# Reading the interface between a minibinder and a NIPSNAP protein

An alanine-rich helix offers a binder little to grip, while charged side chains and exposed backbone must give up water to form an interface. The site studied here, on a NIPSNAP family protein from Micrococcales, combined these features. No binding was measured: every structure and outcome below was computed.

Target sequence: MTFELRTYRSTPGRIDSLLARFRDHTDAIFATHGMVSLGYWVSDSDADTLIYVLRHDGDPALNWAAFQADPAWQAAKATSIEGGEIVADIQSIMMSPTDFSRAM

Starting minibinder, 91 residues: DSNVKEVKKAIKEVIKEAEKKSPREAVELYIDFLSEYVRLLAKSENPKDKKLYRKLAEILVKVDDQAESASYKYEEVARAGKKGLEEILSQ

Co-folded model of the target and the binder:
Amino acid sequence: MTFELRTYRSTPGRIDSLLARFRDHTDAIFATHGMVSLGYWVSDSDADTLIYVLRHDGDPALNWAAFQADPAWQAAKATSIEGGEIVADIQSIMMSPTDFSRAM
Amino acid sequence: DSNVKEVKKAIKEVIKEAEKKSPREAVELYIDFLSEYVRLLAKSENPKDKKLYRKLAEILVKVDDQAESASYKYEEVARAGKKGLEEILSQ
């Protein structure tokens, strides 16, 4: 299993639209591609920053390709940006658990 | 038995069409193209198709990630998509 830390910064004032896309579409679509979310957080110091952690069952690069090729994802993305872009920046850090992590 | 020749022909066609479009439209066209062929080739058991699948998958992830972020200009993303597809043609 491989873990991935994802940090999304919304475009100014668009954090609610970004959260809605994850809540209503992205999270469920992840689950169909071996991508299991462990949690979603908004930064207390920056209300436009969403942070989440994925567990990848399988190869993360292939999981992302399958997710991004999914027509359900492409439709959700297209709808979410009808009023303009909602994501300003995306960062990713691939992670391995330490031996003192609680079971995940 | 392999789809490589058909996909390479389609790559030439999508690059030609994308060059007639605005940068944003070119990126959308590349993502649509890559999404379609990644899905198609994922089903194939032919080893040449599997090799092509992995190359197209890598391009899709890069282009779609860059297009998602406002920190990349559409011109830059379109160039990355074209470059990745042209590298497939040279192999």
């Amino acid at each position: 299993m491989t873990f991935e830390l994802r940090t999304y910064r919304s475009t100014p004032g668009r954090i609610d639209s970004l959260l809605a896309r994850f809540r209503d579409h992205t999270d469920a679509i992840f689950a169909t591609h071996g991508m299991v979310s462990l949690g979603y957080w908004v930064s207390d110091s920056d209300a436009d920053t969403l942070i989440y952690v994925l567990r990848h069952d399988g190869d993360p690069a292939l999981n992302w390709a399958a997710f991004q090729a999914d027509p359900a994802w492409q439709a959700a993305k297209a709808t979410s940006i009808e009023g303009g872009e909602i994501v300003a920046d995306i960062q990713s850090i691939m992670m391995s658990p330490t031996d003192f992590s609680r079971a995940m | 038995d392999s789809n490589v020749k058909e996909v390479k022909k389609a790559i030439k066609e999508v690059i030609k069409e994308a060059e007639k479009k605005s940068p944003r439209e070119a990126v959308e066209l590349y993502i649509d193209f890559l999404s379609e062929y990644v899905r198609l080739l994922a089903k194939s058991e032919n080893p040449k198709d599997k090799k092509l699948y992995r190359k197209l998958a890598e391009i899709l992830v890069k282009v779609d990630d860059q297009a998602e972020s406002a920190s990349y200009k559409y011109e830059e993303v379109a160039r990355a998509g074209k470059k990745g597809l042209e590298e497939i043609l040279s192999q």

The binder's second and third helices lay against the target's helix around Ala65 and Ala69, and the following binder loop ran beside the target's Val87 and Ala88. Each step mutated the template, meaning the best design so far, and was judged against it. All mutations were in the binder.

## Step 1: Isoleucine 31 to alanine

Ile31, in the second helix, only grazed the target's Gln74 and Lys77. Changing it to alanine was predicted to hurt binding. Ala31 made no steady contact, and the binder shifted toward the target's Leu62 and Asp59. Even a lightly touching side chain may have helped set the binder's position.

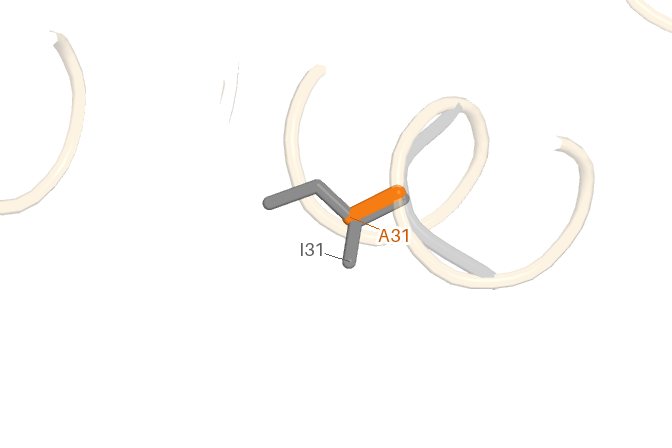
Isoleucine 31 to alanine, with the old binder overlaid on the new pose; close-ups show old side chains gray, new ones orange and target residues blue, though none is near enough here. Here and below, any dashes link polar atoms that lie close in one sampled model; only those that persist from model to model count as bonds in the text.

## Step 2: Serine 71 to histidine

Ser71, in the loop, shared a backbone-to-backbone hydrogen bond with the target's Ala88. With histidine there, predicted affinity stayed put. His71 only brushed Ala88, suggesting that this bond was dispensable. The template was unchanged.

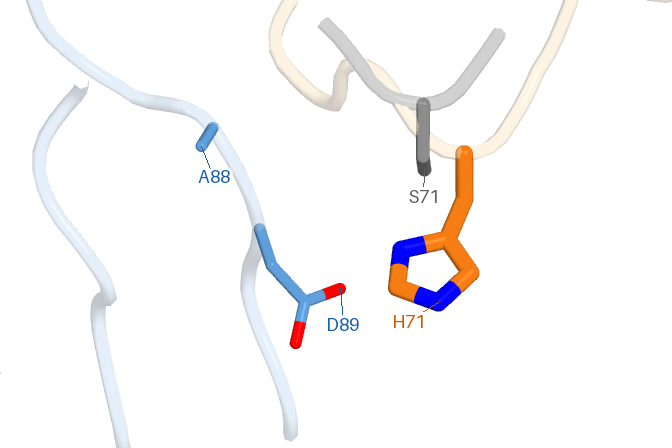
Serine 71 to histidine, beside the target's Ala88 and Asp89.

## Step 3: Serine 35 to valine and tyrosine 74 to asparagine

Ser35, in the second helix, rested on the target's Ala69, while Tyr74, in the fourth, skimmed its Glu85. The double mutant retained the template's predicted affinity and was not adopted. Val35 still met Ala69, and Asn74 had no steady partner. A compact replacement at 35 seemed tolerable in this pairing.

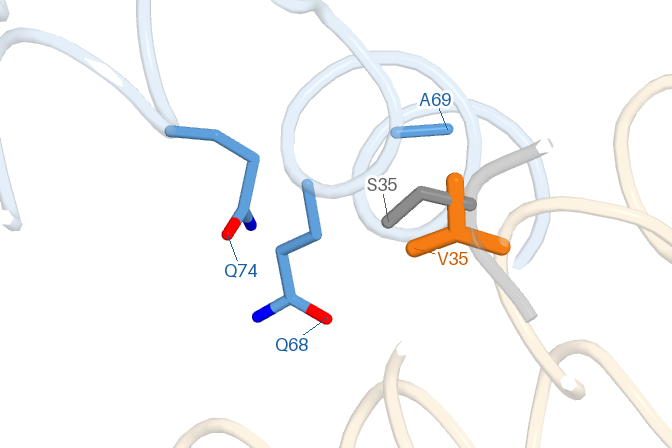
Serine 35 to valine, with the target's Gln68, Ala69 and Gln74.

## Step 4: Alanine 57 to leucine

Ala57, in the third helix, lightly touched the target's Ala65. Leucine was predicted to hurt binding badly, and no reliable pose emerged. The helices probably approached too closely here to admit a large side chain.

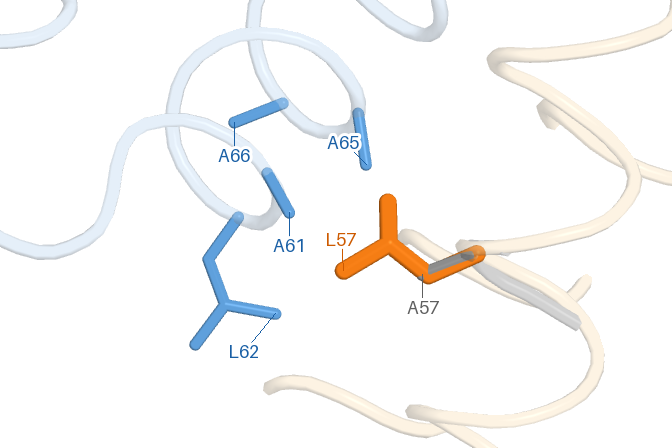
Alanine 57 to leucine, overlaid on the earlier pose beside the target's Ala61, Leu62, Ala65 and Ala66.

## Step 5: Isoleucine 31 to tyrosine and tyrosine 74 to arginine

Ile31 had grazed the target's Gln74 and Lys77, and Tyr74 its Glu85. With both mutations, affinity was expected to decrease. The binder's placement became uncertain, leaving no trustworthy contacts. Crowding by the ring at 31 was plausible, but neither mutation could be singled out.

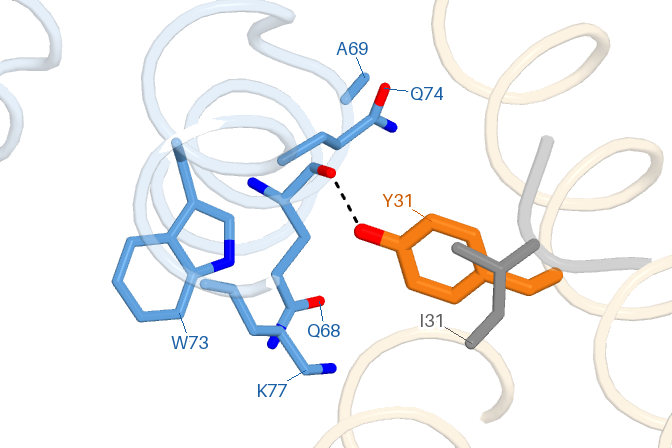
Isoleucine 31 to tyrosine, near the target's Trp73, Gln74 and Lys77.

## Step 6: Serine 35 to glutamine and glutamate 68 to aspartate

Ser35 lay against the target's Ala69. Glu68, in the third helix, formed a salt bridge with the target's Arg21 and leaned on its Val87 and Ile90. Predicted affinity diminished relative to the template.

Gln35 kept the Ala69 contact and hydrogen-bonded to the target's Gln74 and Gln68 backbone. Asp68 kept the salt bridge and moved against the target's Lys77. The contacts did not explain the decline, a reminder that added hydrogen bonds guarantee nothing.

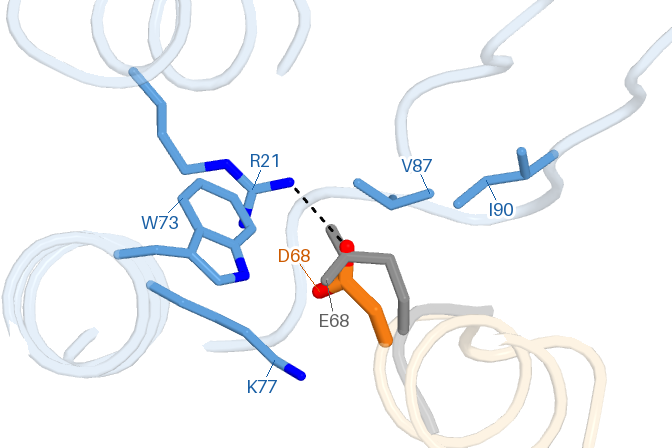
Glutamate 68 to aspartate, among the target's Arg21, Lys77, Val87 and Ile90.

## Step 7: Serine 35 to proline

Ser35 met the target's Ala69 from within a helix. Proline was predicted to hurt binding severely, and no dependable pose was found. Lacking a backbone amide hydrogen, proline probably distorted the helix where it faced the target.

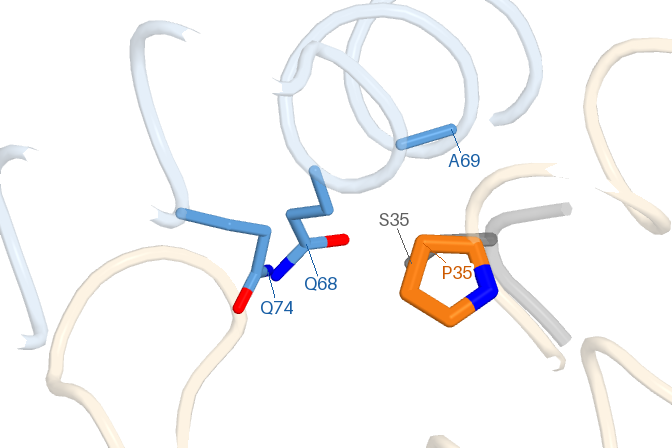
Serine 35 to proline, overlaid on the earlier pose near the target's Gln68, Ala69 and Gln74.

## Step 8: Glutamate 68 to aspartate

Glu68 paired with the target's Arg21 and lay across its Val87 and Ile90. With aspartate as the only change, predicted affinity increased, and this design became the template.

Asp68 kept the salt bridge but exchanged the hydrophobic neighbors for the target's Lys77. Shorter by a methylene, it probably held its negative charge more snugly between the positive residues. This also implicated Gln35 in step 6, perhaps because it was too long for the space.

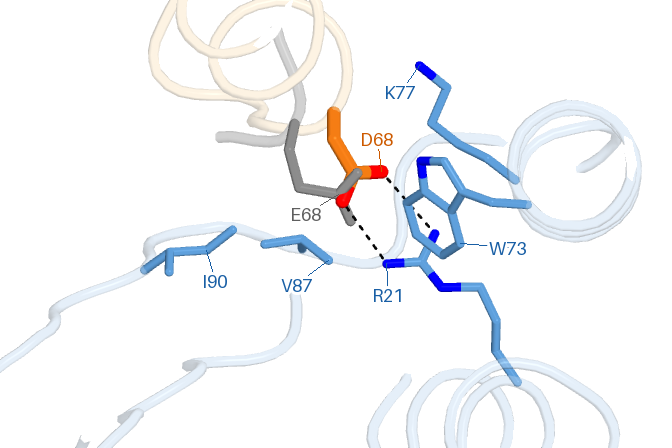
Glutamate 68 to aspartate, with the target's Arg21, Lys77, Val87 and Ile90.

## Step 9: Alanine 42 to methionine

Ala42, in the second helix, had no steady target contact. Methionine left the template's predicted affinity about the same and was not kept. Met42 just reached the target's Ala66, apparently burying too little surface to matter.

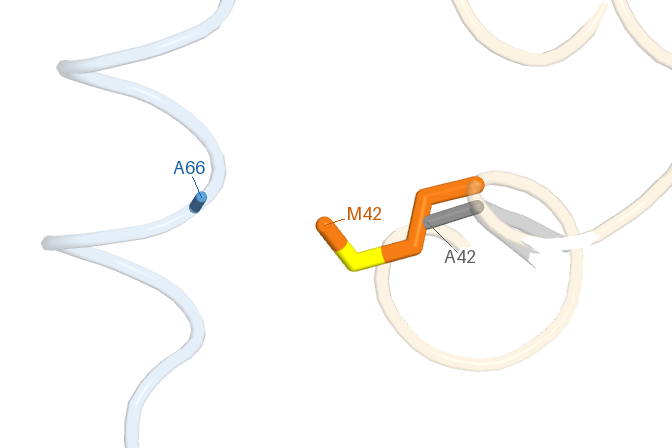
Alanine 42 to methionine, beside the target's Ala66.

## Step 10: Arginine 54 to asparagine and valine 61 to isoleucine

Both positions lay in the third helix. Arg54 formed a salt bridge with the target's Asp59 and touched its Leu62, while Val61 sat against its Trp64, Ala65 and Gln68. Together the mutations were predicted to help binding, and both entered the template.

Asn54 lost the salt bridge and only brushed Leu62, whereas Ile61 kept valine's partners. The extra carbon may have filled that space better, or losing the arginine may have eased the fit. Neither was tested alone.

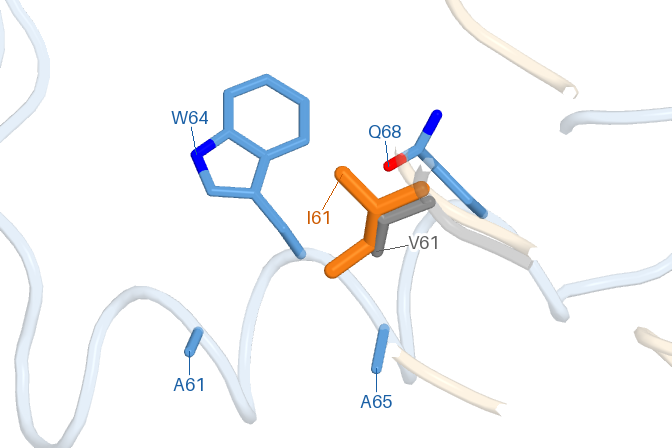
Valine 61 to isoleucine, against the target's Ala61, Trp64, Ala65 and Gln68.

## Step 11: Aspartate 68 to alanine

Asp68 paired with the target's Arg21 and rested on its Lys77. With alanine, affinity was expected to drop sharply. The salt bridge vanished, and the binder slid, pulling its second helix off the target's Ala69. A new salt bridge from the binder's Asp65 to the target's Arg6 did not compensate. The acid at 68 probably anchored the whole pose.

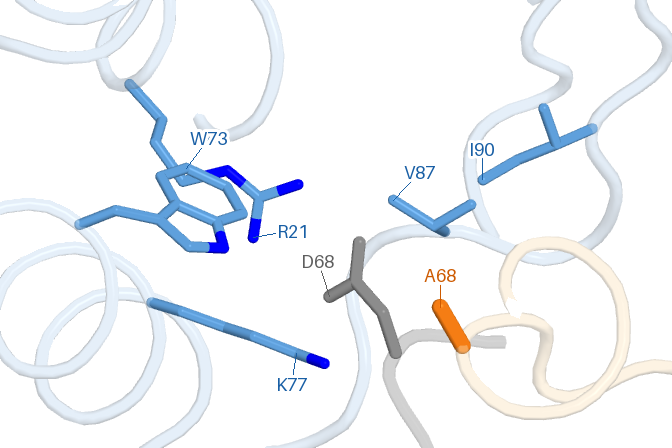
Aspartate 68 to alanine, among the target's Arg21, Lys77, Val87 and Ile90.

## Step 12: Serine 35 to aspartate

Ser35 sat against the target's Ala69. With aspartate, predicted affinity fell below the template's. The pose shifted, leaving Asp35 grazing the target's Ala65 and separating the binder's Val38 and Arg39 from Ala69. Burying a charge against a methyl group was probably too costly.

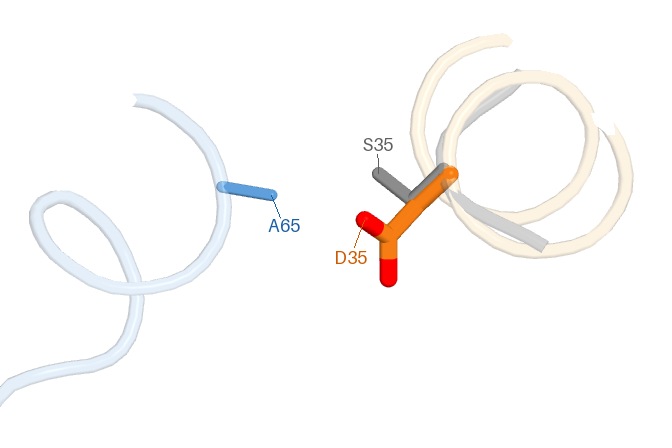
Serine 35 to aspartate near the target's Ala65, with the old binder overlaid on the new pose.

## Step 13: Arginine 39 to tyrosine

Arg39, in the second helix, hydrogen-bonded to the backbone of the target's Ala69 and lay against that residue and Pro71. Tyrosine was predicted to hurt binding greatly, and gave no credible pose. A rigid ring probably could not copy the way flexible arginine reached a backbone carbonyl at the helix end.

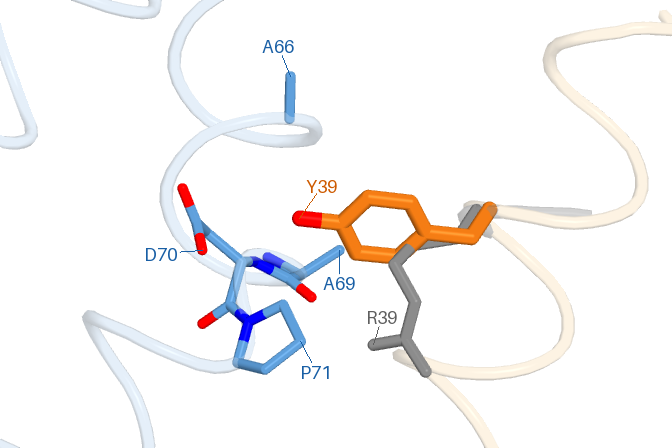
Arginine 39 to tyrosine, overlaid on the earlier pose near the target's Ala69, Asp70 and Pro71.

## Step 14: Serine 35 to valine and alanine 57 to serine

Ser35 contacted the target's Ala69, and Ala57 skimmed its Ala65. With both changed, predicted affinity decreased. The binder shifted, so that Val35 grazed the target's Leu62 and Ala65, and Ser57 its Ala61. Valine's tolerance in step 3 cast suspicion on a hydroxyl in the tight, nonpolar space at 57, although the templates differed and serine was never tried alone.

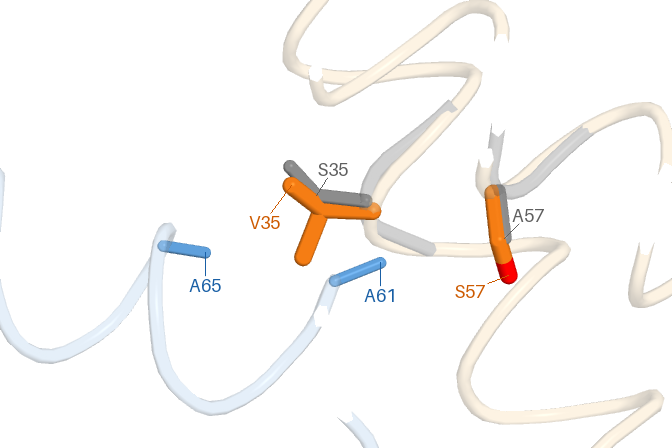
Serine 35 to valine and alanine 57 to serine near the target's Ala61 and Ala65, with the old binder overlaid on the new pose.

## Step 15: Aspartate 68 to serine and serine 69 to asparagine

Asp68 engaged the target's Arg21 and Lys77, while Ser69, in the loop, hydrogen-bonded to the backbone of its Ala88. Predicted affinity fell far below the template's, and the pose became uncertain. Losing the acid could have sufficed, as in step 11, so the effect of Asn69 remained unknown.

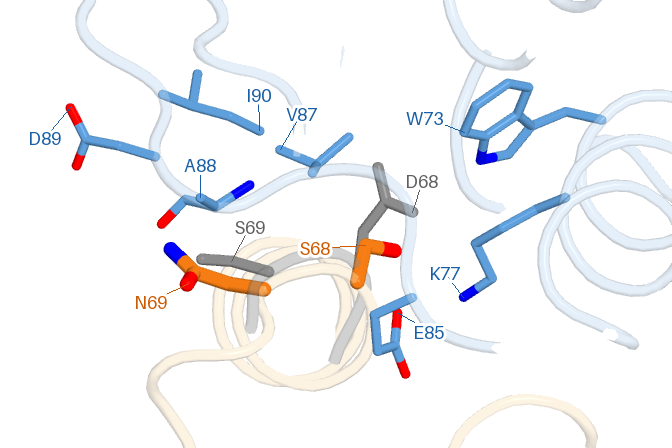
Aspartate 68 to serine and serine 69 to asparagine, near the target's Lys77, Val87, Ala88 and Ile90.

## Step 16: Leucine 60 to alanine

Leu60, in the third helix, covered the target's Gln68 and Ala69. Alanine was predicted to hurt binding badly, with no reliable pose remaining. Trimming leucine to a methyl group probably left a gap in the middle of the interface.

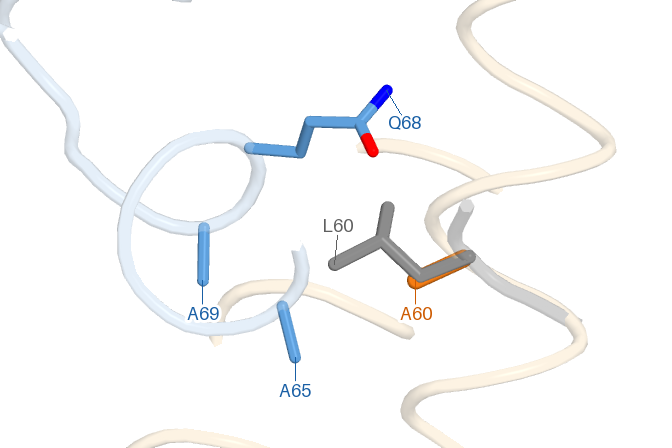
Leucine 60 to alanine, overlaid on the earlier pose beside the target's Ala65, Gln68 and Ala69.

## Step 17: Leucine 60 to isoleucine

Leu60 rested on the target's Gln68 and Ala69. With its isomer isoleucine, affinity was expected to decrease steeply. Ile60 kept those partners and added the target's Ala65, but Gln68 lost its contact with the binder's Ile61 and its hydrogen bond to the binder's Asp64. Branching nearer the backbone probably disturbed this cluster, so shape seemed to matter as well as size.

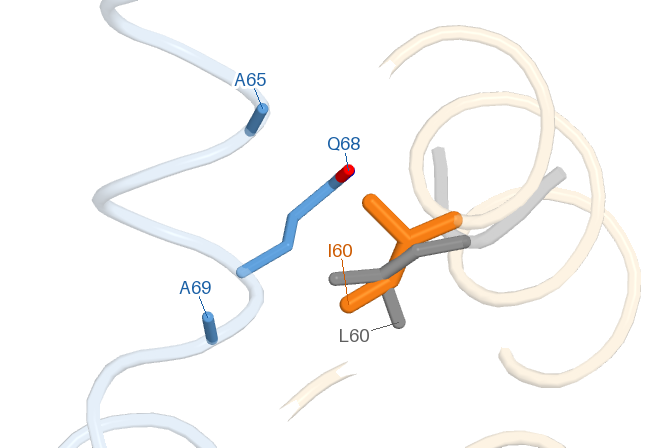
Leucine 60 to isoleucine, against the target's Ala65, Gln68 and Ala69.

## Step 18: Alanine 67 to serine

Ala67, in the third helix, only brushed the target's Glu85. With serine, predicted affinity improved greatly, and this design became the template.

Ser67 hydrogen-bonded to the target's Lys77, and the binder's Asp64 now also pressed against that lysine, while the binder's Ala70 lost contact with the target's Glu85. The small hydroxyl probably completed a polar cradle for the lysine alongside Asp64 and Asp68.

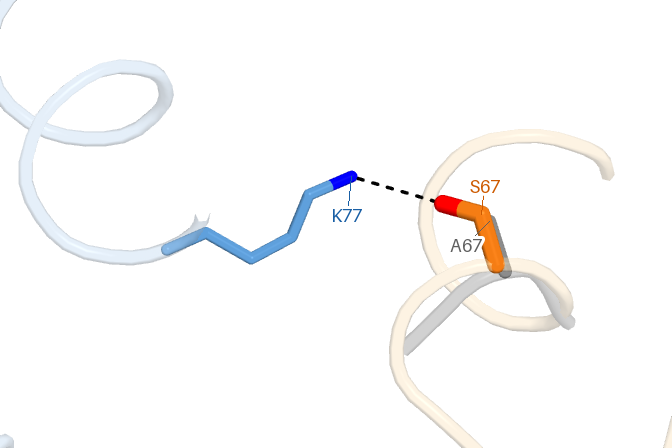
Alanine 67 to serine, beside the target's Lys77.

## The best design

The step 18 design was the best overall, with a confidently modelled interface and much stronger predicted binding than the start. It carried arginine 54 to asparagine, valine 61 to isoleucine, alanine 67 to serine and glutamate 68 to aspartate.

Its sequence: DSNVKEVKKAIKEVIKEAEKKSPREAVELYIDFLSEYVRLLAKSENPKDKKLYNKLAEILIKVDDQSDSASYKYEEVARAGKKGLEEILSQ

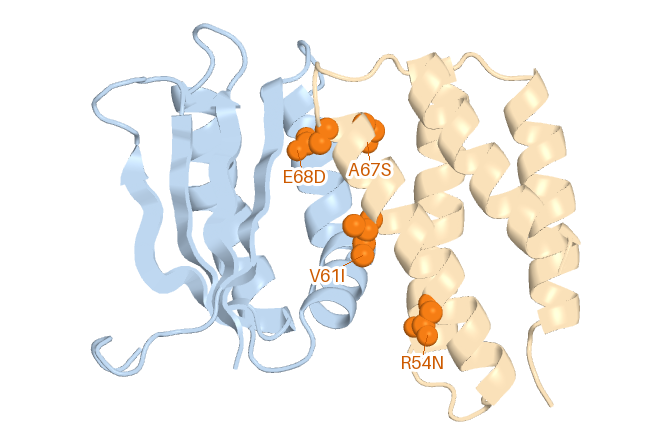
The whole final complex, with the target pale blue, the binder pale orange and side chains that differ from the start as orange spheres.

## What this target wants from a binder

The predictions favored short polar side chains facing the target's Arg21 and Lys77: an acid at binder position 68, preferably aspartate, and serine at 67. Asp64 joined this network, and the binder's loop bonded to the backbone of the target's Val87 and Ala88, although neither Asp64 nor Ala70 was varied.

Against the target's alanine-rich helix, they favored close fit from the binder: leucine at 60, alanine at 57, a small uncharged residue at 35, arginine at 39 and isoleucine retained at 31. Isoleucine at 61 and asparagine at 54 were supported only as a pair. Binder positions 42 and 71 accepted larger residues without predicted gain.

The predictions argued against removing the charge at 68, shrinking or reshaping Leu60, adding bulk at 57, putting tyrosine at 39, and placing proline, aspartate or probably glutamine at 35.